# Side-chain swaps in a minibinder against a folate pathway kinase

The binder covered a surface formed by two helices and their neighbouring loops on 2-amino-4-hydroxy-6-hydroxymethyldihydropteridine diphosphokinase. All structures and binding outcomes described here were computed, and none was measured experimentally.

Target sequence: MPPRRREATAFLGLGSNLGDRLAHLQDAVDLLHSRPGLRVVKLSSAYETEPVGGEHVGDEFLNLVVRVATRASPQRLLTASQAVEQALGRVRTVRWGPRTIDVDILLYDQRAVQTRRLQIPHPRLHERAFVLVPLCELAPDHPLPDGRTVAEVRDALGAAAGVEVSQLEVELPTSRNGGARA

Starting minibinder, 68 residues: QYMTPEEAARLIAFFAGELDRARARGPEAFRELRSRILIFVFNYYEGDPDAFADFWSRLAALVERLAQ

Predicted starting complex, target first:
Amino acid sequence: MPPRRREATAFLGLGSNLGDRLAHLQDAVDLLHSRPGLRVVKLSSAYETEPVGGEHVGDEFLNLVVRVATRASPQRLLTASQAVEQALGRVRTVRWGPRTIDVDILLYDQRAVQTRRLQIPHPRLHERAFVLVPLCELAPDHPLPDGRTVAEVRDALGAAAGVEVSQLEVELPTSRNGGARA
Amino acid sequence: QYMTPEEAARLIAFFAGELDRARARGPEAFRELRSRILIFVFNYYEGDPDAFADFWSRLAALVERLAQ
């Protein structure tokens, strides 16, 4: 029997760029929260972000970051994240395009993980305003392996053109969804 | 052992009807019920994302059709 894991703090980046983006993000948050040993404890604002190629790609991305409390190892957290991503992504028809939802692990406590399937901190974190801006809402002082904080990395990136707070709001699932049982 | 295709079709019709009624009560009622059904179906088809997607896609299509 493996030793019990202490509860860790992790941050996940969520994004959707096609269809009912708000519903996709809300579904992802609700499914993540429903996973054994995983609780969504805080959400950033949602942000409208411009896609690469802008004017001829579908709607803008809707992005947010979620803070989770978990006893899952980084690998089990990846498995849970992929299960949510795959299930919601497989619902898509040709009419709805190729991607419904992205779920990325950004940070897991102050750990560095470097395996073939999993890199934490997320390897593109320092380049992505659509990640750094919402992450900074939740964890501005979180230390990164290079000695900077999330806020310092965000500031080094410069102007966050194309990342704006959305009027759309994802809701925190603080109560169990109406009588639903595990 | 999963439910039969006939049982799944009946449950989809039942959930779609309930969602349509929840829509008439307002967007919060619809979202809450949708979330409960989503979690149930996801857990029921745990480990089989194709079965989940088939059920959910058929449910979504029926709900959309009822809204017309």

On the target, nonpolar L31, A83, V84, A87, L88 and V91 lay alongside charged D27, D30, R35, R90 and E171. The binder met them with its second and third helices. Each mutant was made from, and compared with, the working design, meaning the best design up to that point.

## 1. W56K

The swap W56K was predicted to weaken binding. In the binder's third helix, W56 had rested against target V91, whereas the lysine formed a salt bridge with target D27. The binder shifted: its F52 gained target L31, but its L38 lost target D27 and L31, and its A53 left target V91. The new charge pair apparently could not repay the lost packing.

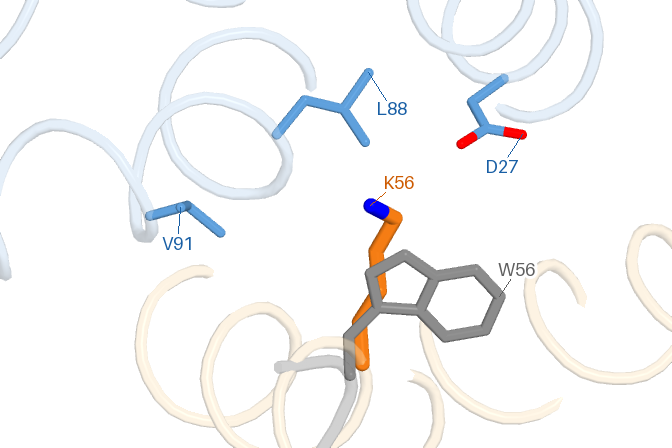
W56K near target D27, L88 and V91, with the old side chain in gray, the new one in orange and target residues in blue. These views use one predicted model apiece and draw its polar contacts as dashes; the text goes by what most predictions agree on, which may be fewer bonds.

## 2. R34E, F42R and A53F

With R34E, F42R and A53F, computed binding went down sharply, and the binder could not be placed reliably. Binder R34 had paired with target D27, and binder A53 had touched target R90 and V91. Binder F42 had nestled among target L31, R35, A83, V84 and A87. Repulsion from D27, a charge in a largely nonpolar patch and crowding were all plausible causes, but could not be separated.

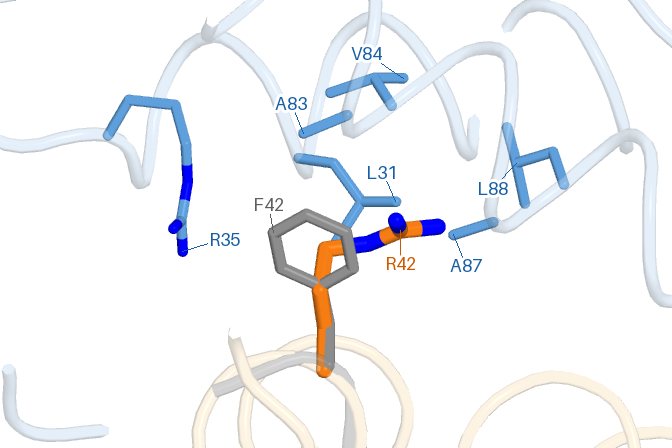
F42R, laid onto the earlier design's pose, among target L31, R35, A83, V84 and A87.

## 3. D50L, F52W and A53S

The third-helix mutant D50L, F52W and A53S scored far below the working design. Binder D50 had formed a salt bridge with target R90, which L50 and S53 only grazed. The larger W52 kept none of the packing that F52 had made with target A87 and V91. The binder moved, and its N43 exchanged a hydrogen bond with target R35 for one with target S34. Together, the swaps seemed to loosen the third helix's hold.

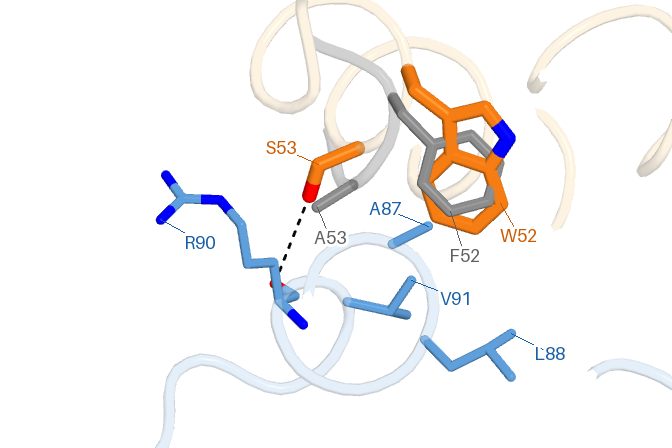
A53S and F52W beside target A87, L88, R90 and V91.

## 4. A61E

The predicted effect of A61E was positive, and this mutant became the working design. Neither alanine nor glutamate at this third-helix position touched the target consistently, and the salt bridge from binder R31 to target E171 disappeared. The contacts therefore did not explain the gain.

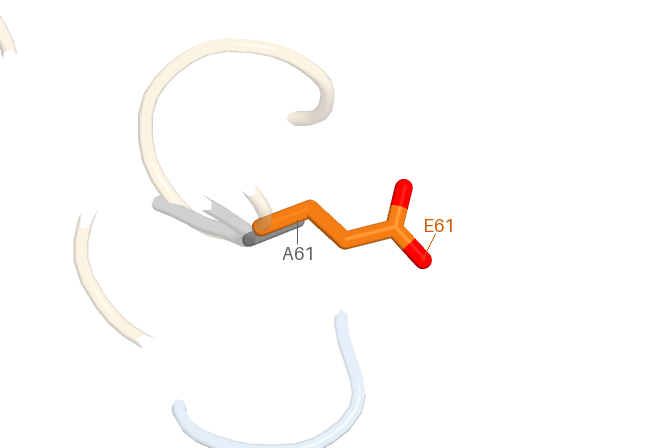
A61E, with no target residue near enough to be drawn.

## 5. M3P, E28R and S57T

Together, M3P, E28R and S57T were predicted to boost binding, and all were carried forward. Binder positions 3, in a loop, and 28, in the second helix, had no lasting target contact before or after. T57, like the serine it replaced, lay against target R92 and hydrogen-bonded to its backbone. Binder R31 regained its salt bridge with target E171, which may have helped, although no single swap could be credited.

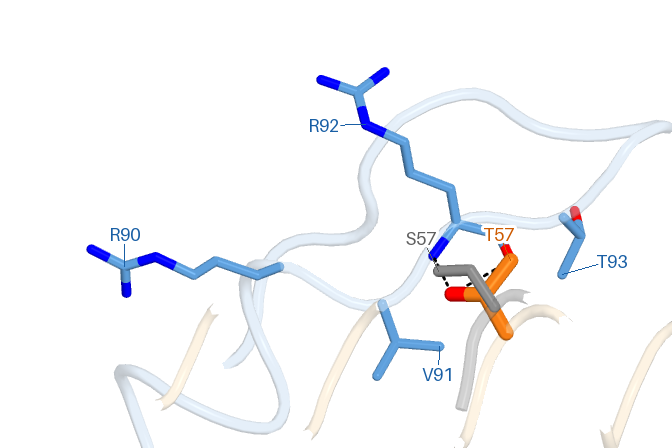
S57T alongside target R90, V91, R92 and T93.

## 6. R36E, L38G and F42R

Combining R36E, L38G and F42R in the second helix had a strongly negative predicted effect and left no dependable model of the complex. Binder R36 had lacked a regular partner, but L38 had lain against target D27 and L31, the latter shared with binder F42. Glycine removes a side chain and tends to destabilize helices, while arginine replaces a ring with a charge, so the nonpolar centre of the interface was probably disrupted.

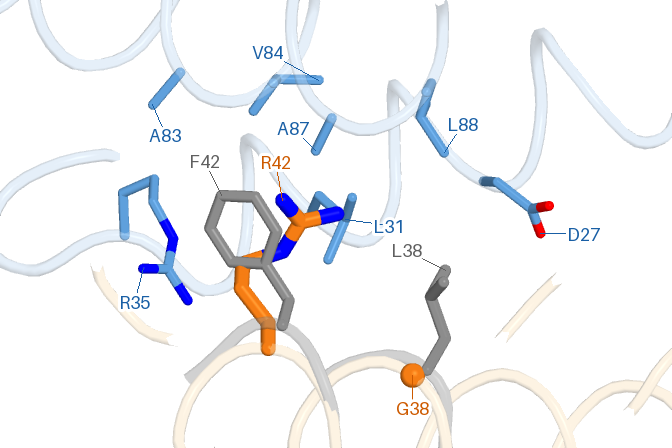
F42R and L38G, laid onto the earlier design's pose, with target D27, L31, R35, V84 and A87.

## 7. R28D, I39Q and F52L

Computed binding fell steeply with R28D, I39Q and F52L, and the binder's position became uncertain. Binder I39 had leaned on target S34, and binder F52 on target A87, L88 and V91, while R28 had no steady contact. A more polar residue at 39 and a smaller one at 52 may have thinned the packing, though an effect of the charge reversal could not be excluded.

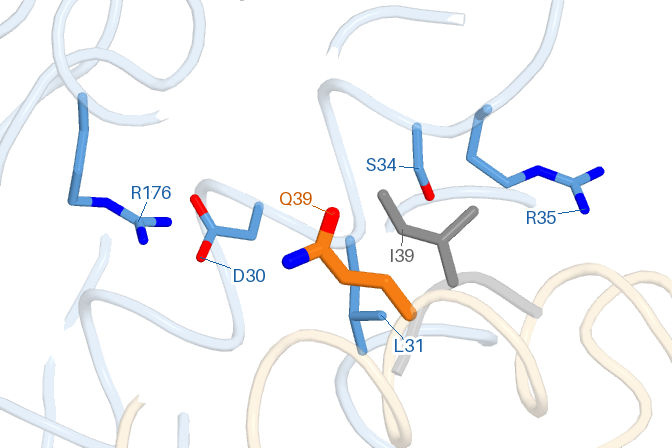
I39Q near target D30, L31, S34 and R35.

## 8. F42M, F52Y and E61R

The swaps F42M, F52Y and E61R were predicted to diminish binding greatly, and no convincing bound arrangement emerged. Both binder phenylalanines had covered the nonpolar patch around target A87, and in this working design binder E61 touched target V94. Methionine lacks a flat, rigid ring, and tyrosine adds a hydroxyl that is costly to bury. Even these mild changes may have spoiled the fit, but E61R could also have contributed.

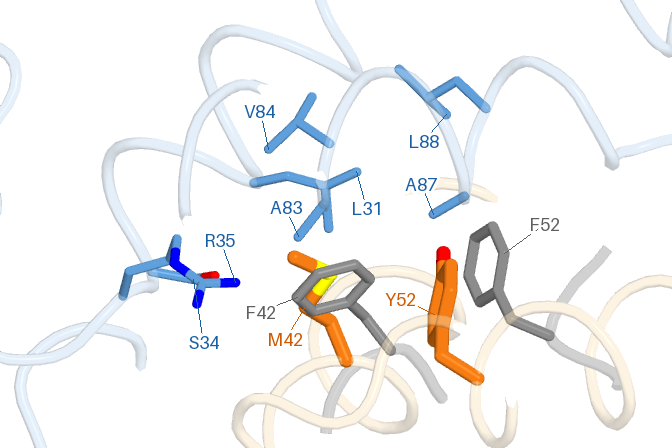
F42M and F52Y with target L31, R35, A83, V84, A87 and L88.

## 9. R28V, L38W and D50Y

The mutant carrying R28V, L38W and D50Y scored far below the working design, with no trustworthy placement on the target. Tryptophan may have been too large for the space that binder L38 filled beside target D27 and L31. Tyrosine also removed the charge that had paired binder D50 with target R90, whereas position 28 had no stable contact to lose.

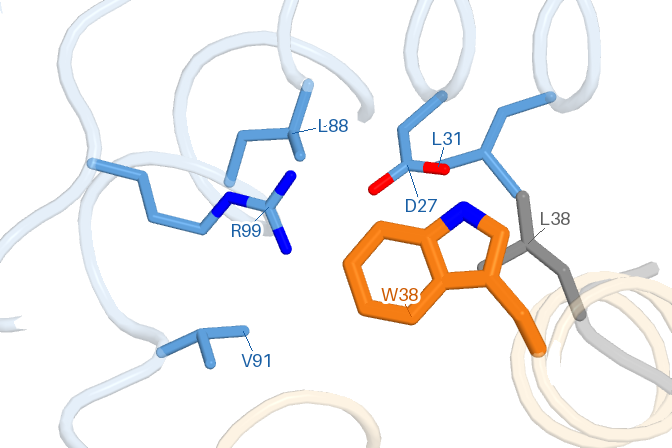
L38W near target D27, L31, L88 and V91.

## 10. R31H, S35Q and D50S

R31H, S35Q and D50S were predicted to weaken binding severely. Binder H31 lost the salt bridge to target E171, and binder S50 only brushed target R90. Binder Q35 kept the serine's hydrogen bond to target D30 and added one to target D27. The binder also shifted, losing the packing of its T57 against target R92 and its E61 against target V94. The added hydrogen bond appeared too little to offset these losses.

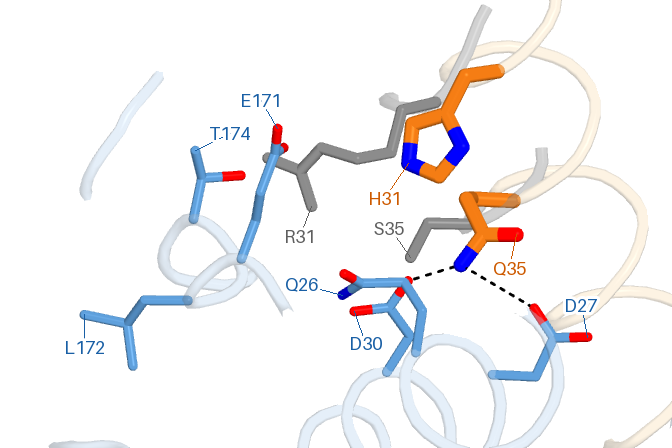
S35Q and R31H with target Q26, D27, D30 and E171.

## 11. R28I, R31V and L38F

For R28I, R31V and L38F, the predicted effect was strongly negative, and the complex could not be modelled with confidence. Binder R28 had no regular partner, but valine could not reproduce the charge pair between binder R31 and target E171. Phenylalanine, though nonpolar like binder L38, is broader and may have fitted poorly against target D27 and L31.

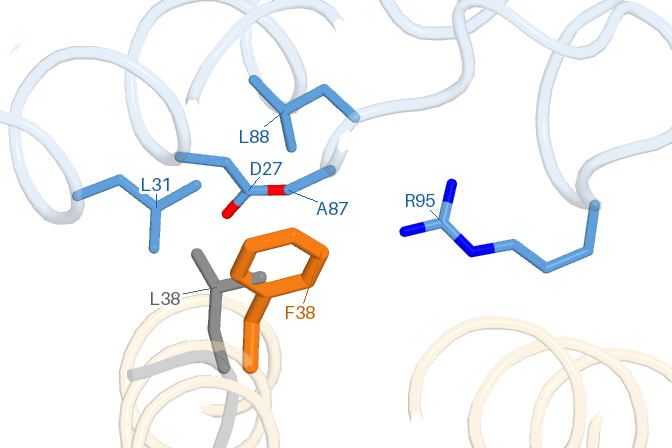
L38F beside target D27, L31, A87 and L88.

## 12. R31S, D50Y and E61L

Computed binding went down with R31S, D50Y and E61L. Binder S31 hydrogen-bonded to target R176 in place of the salt bridge to E171. Binder Y50 lay against target R90 and hydrogen-bonded to it, while L61 lost target V94. As the binder moved, its P49 and T57 stopped packing against target R90 and R92, respectively. Neutral hydrogen bonds seemed to be incomplete substitutes for the charge pairs.

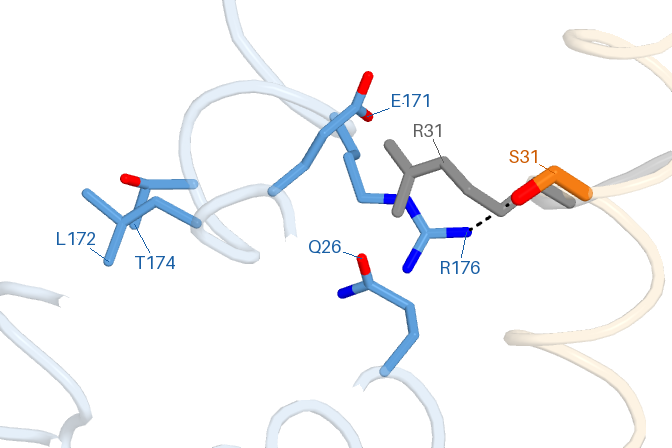
R31S near target E171, L172, T174 and R176.

## 13. R28W, L38N and P49W

A large drop in computed binding followed R28W, L38N and P49W, leaving the binding geometry unresolved. Binder P49 had fitted against target Q86, A87 and R90, where tryptophan may have been too bulky. Asparagine put a polar amide where binder L38 had met target L31. Either change could have been responsible, as could an indirect effect from position 28.

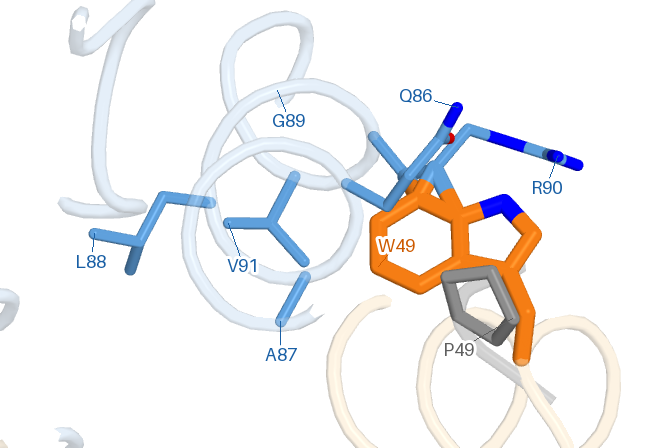
P49W alongside target Q86, A87, R90 and V91.

## 14. T57S

T57S left computed binding essentially unchanged, and the working design kept its threonine. Both residues touched target R92 and hydrogen-bonded to its backbone, so threonine's extra methyl group appeared dispensable. By inference, the gain in mutant 5 owed more to M3P, E28R or both.

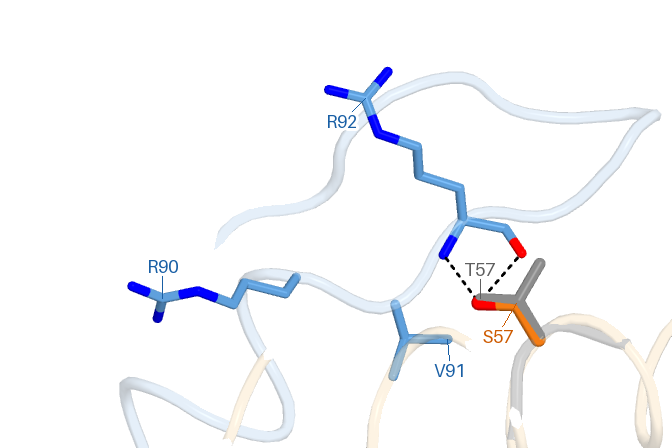
T57S beside target R90, V91 and R92.

## 15. R31G

On its own, R31G was predicted to diminish binding. The binder lost its salt bridge with target E171, and the glycine instead made a backbone hydrogen bond to target R176. The cost may have reflected the missing charge, greater flexibility in the second helix, or both.

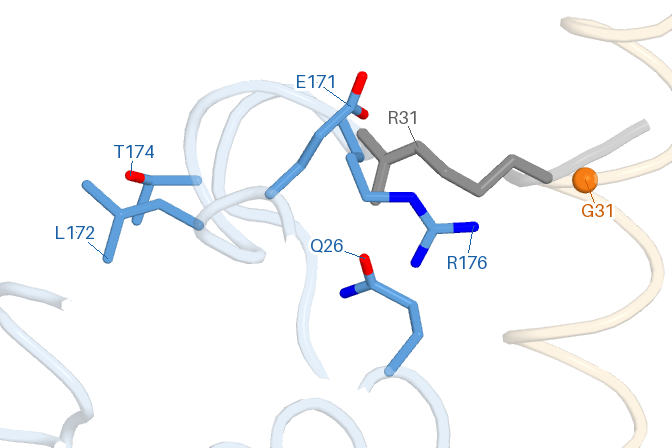
R31G near target E171, L172, T174 and R176.

## The final design and the preferences of the target

The best design overall was mutant 5, which carried M3P, E28R, S57T and A61E. It scored far above the starting design, and its interface was predicted with confidence.

Final sequence: QYPTPEEAARLIAFFAGELDRARARGPRAFRELRSRILIFVFNYYEGDPDAFADFWTRLAELVERLAQ

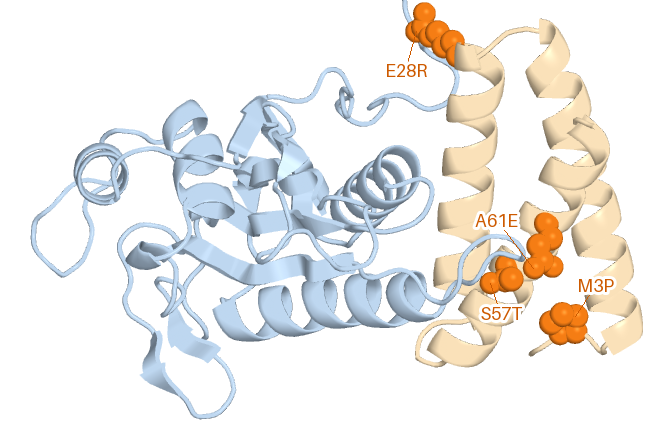
The final complex, with the target in pale blue, the binder in pale orange and side chains that differ from the start as orange spheres.

The predictions favored a nonpolar centre made of binder L38, F42, F52 and W56, covering the target from L31 to A87 and V91. Binder I39 and the compact P49 and A53 extended this packing. Around it, the favored design matched charges, with binder R31 opposite target E171, binder R34 opposite target D27 and binder D50 opposite target R90. Binder S35 and N43 hydrogen-bonded to target D30 and R35, respectively, and either serine or threonine served at binder position 57. Glutamate was preferred to alanine at position 61, for reasons the contacts left unclear.

Single swaps supported the value of W56 and R31 directly, whereas the case for the other packing and salt-bridge residues rested on combined swaps. Within that limit, the predictions favored keeping the shapes of the central leucine and aromatic rings, avoiding charge, polarity or extra bulk among them, and retaining the surrounding salt bridges over neutral hydrogen bonds.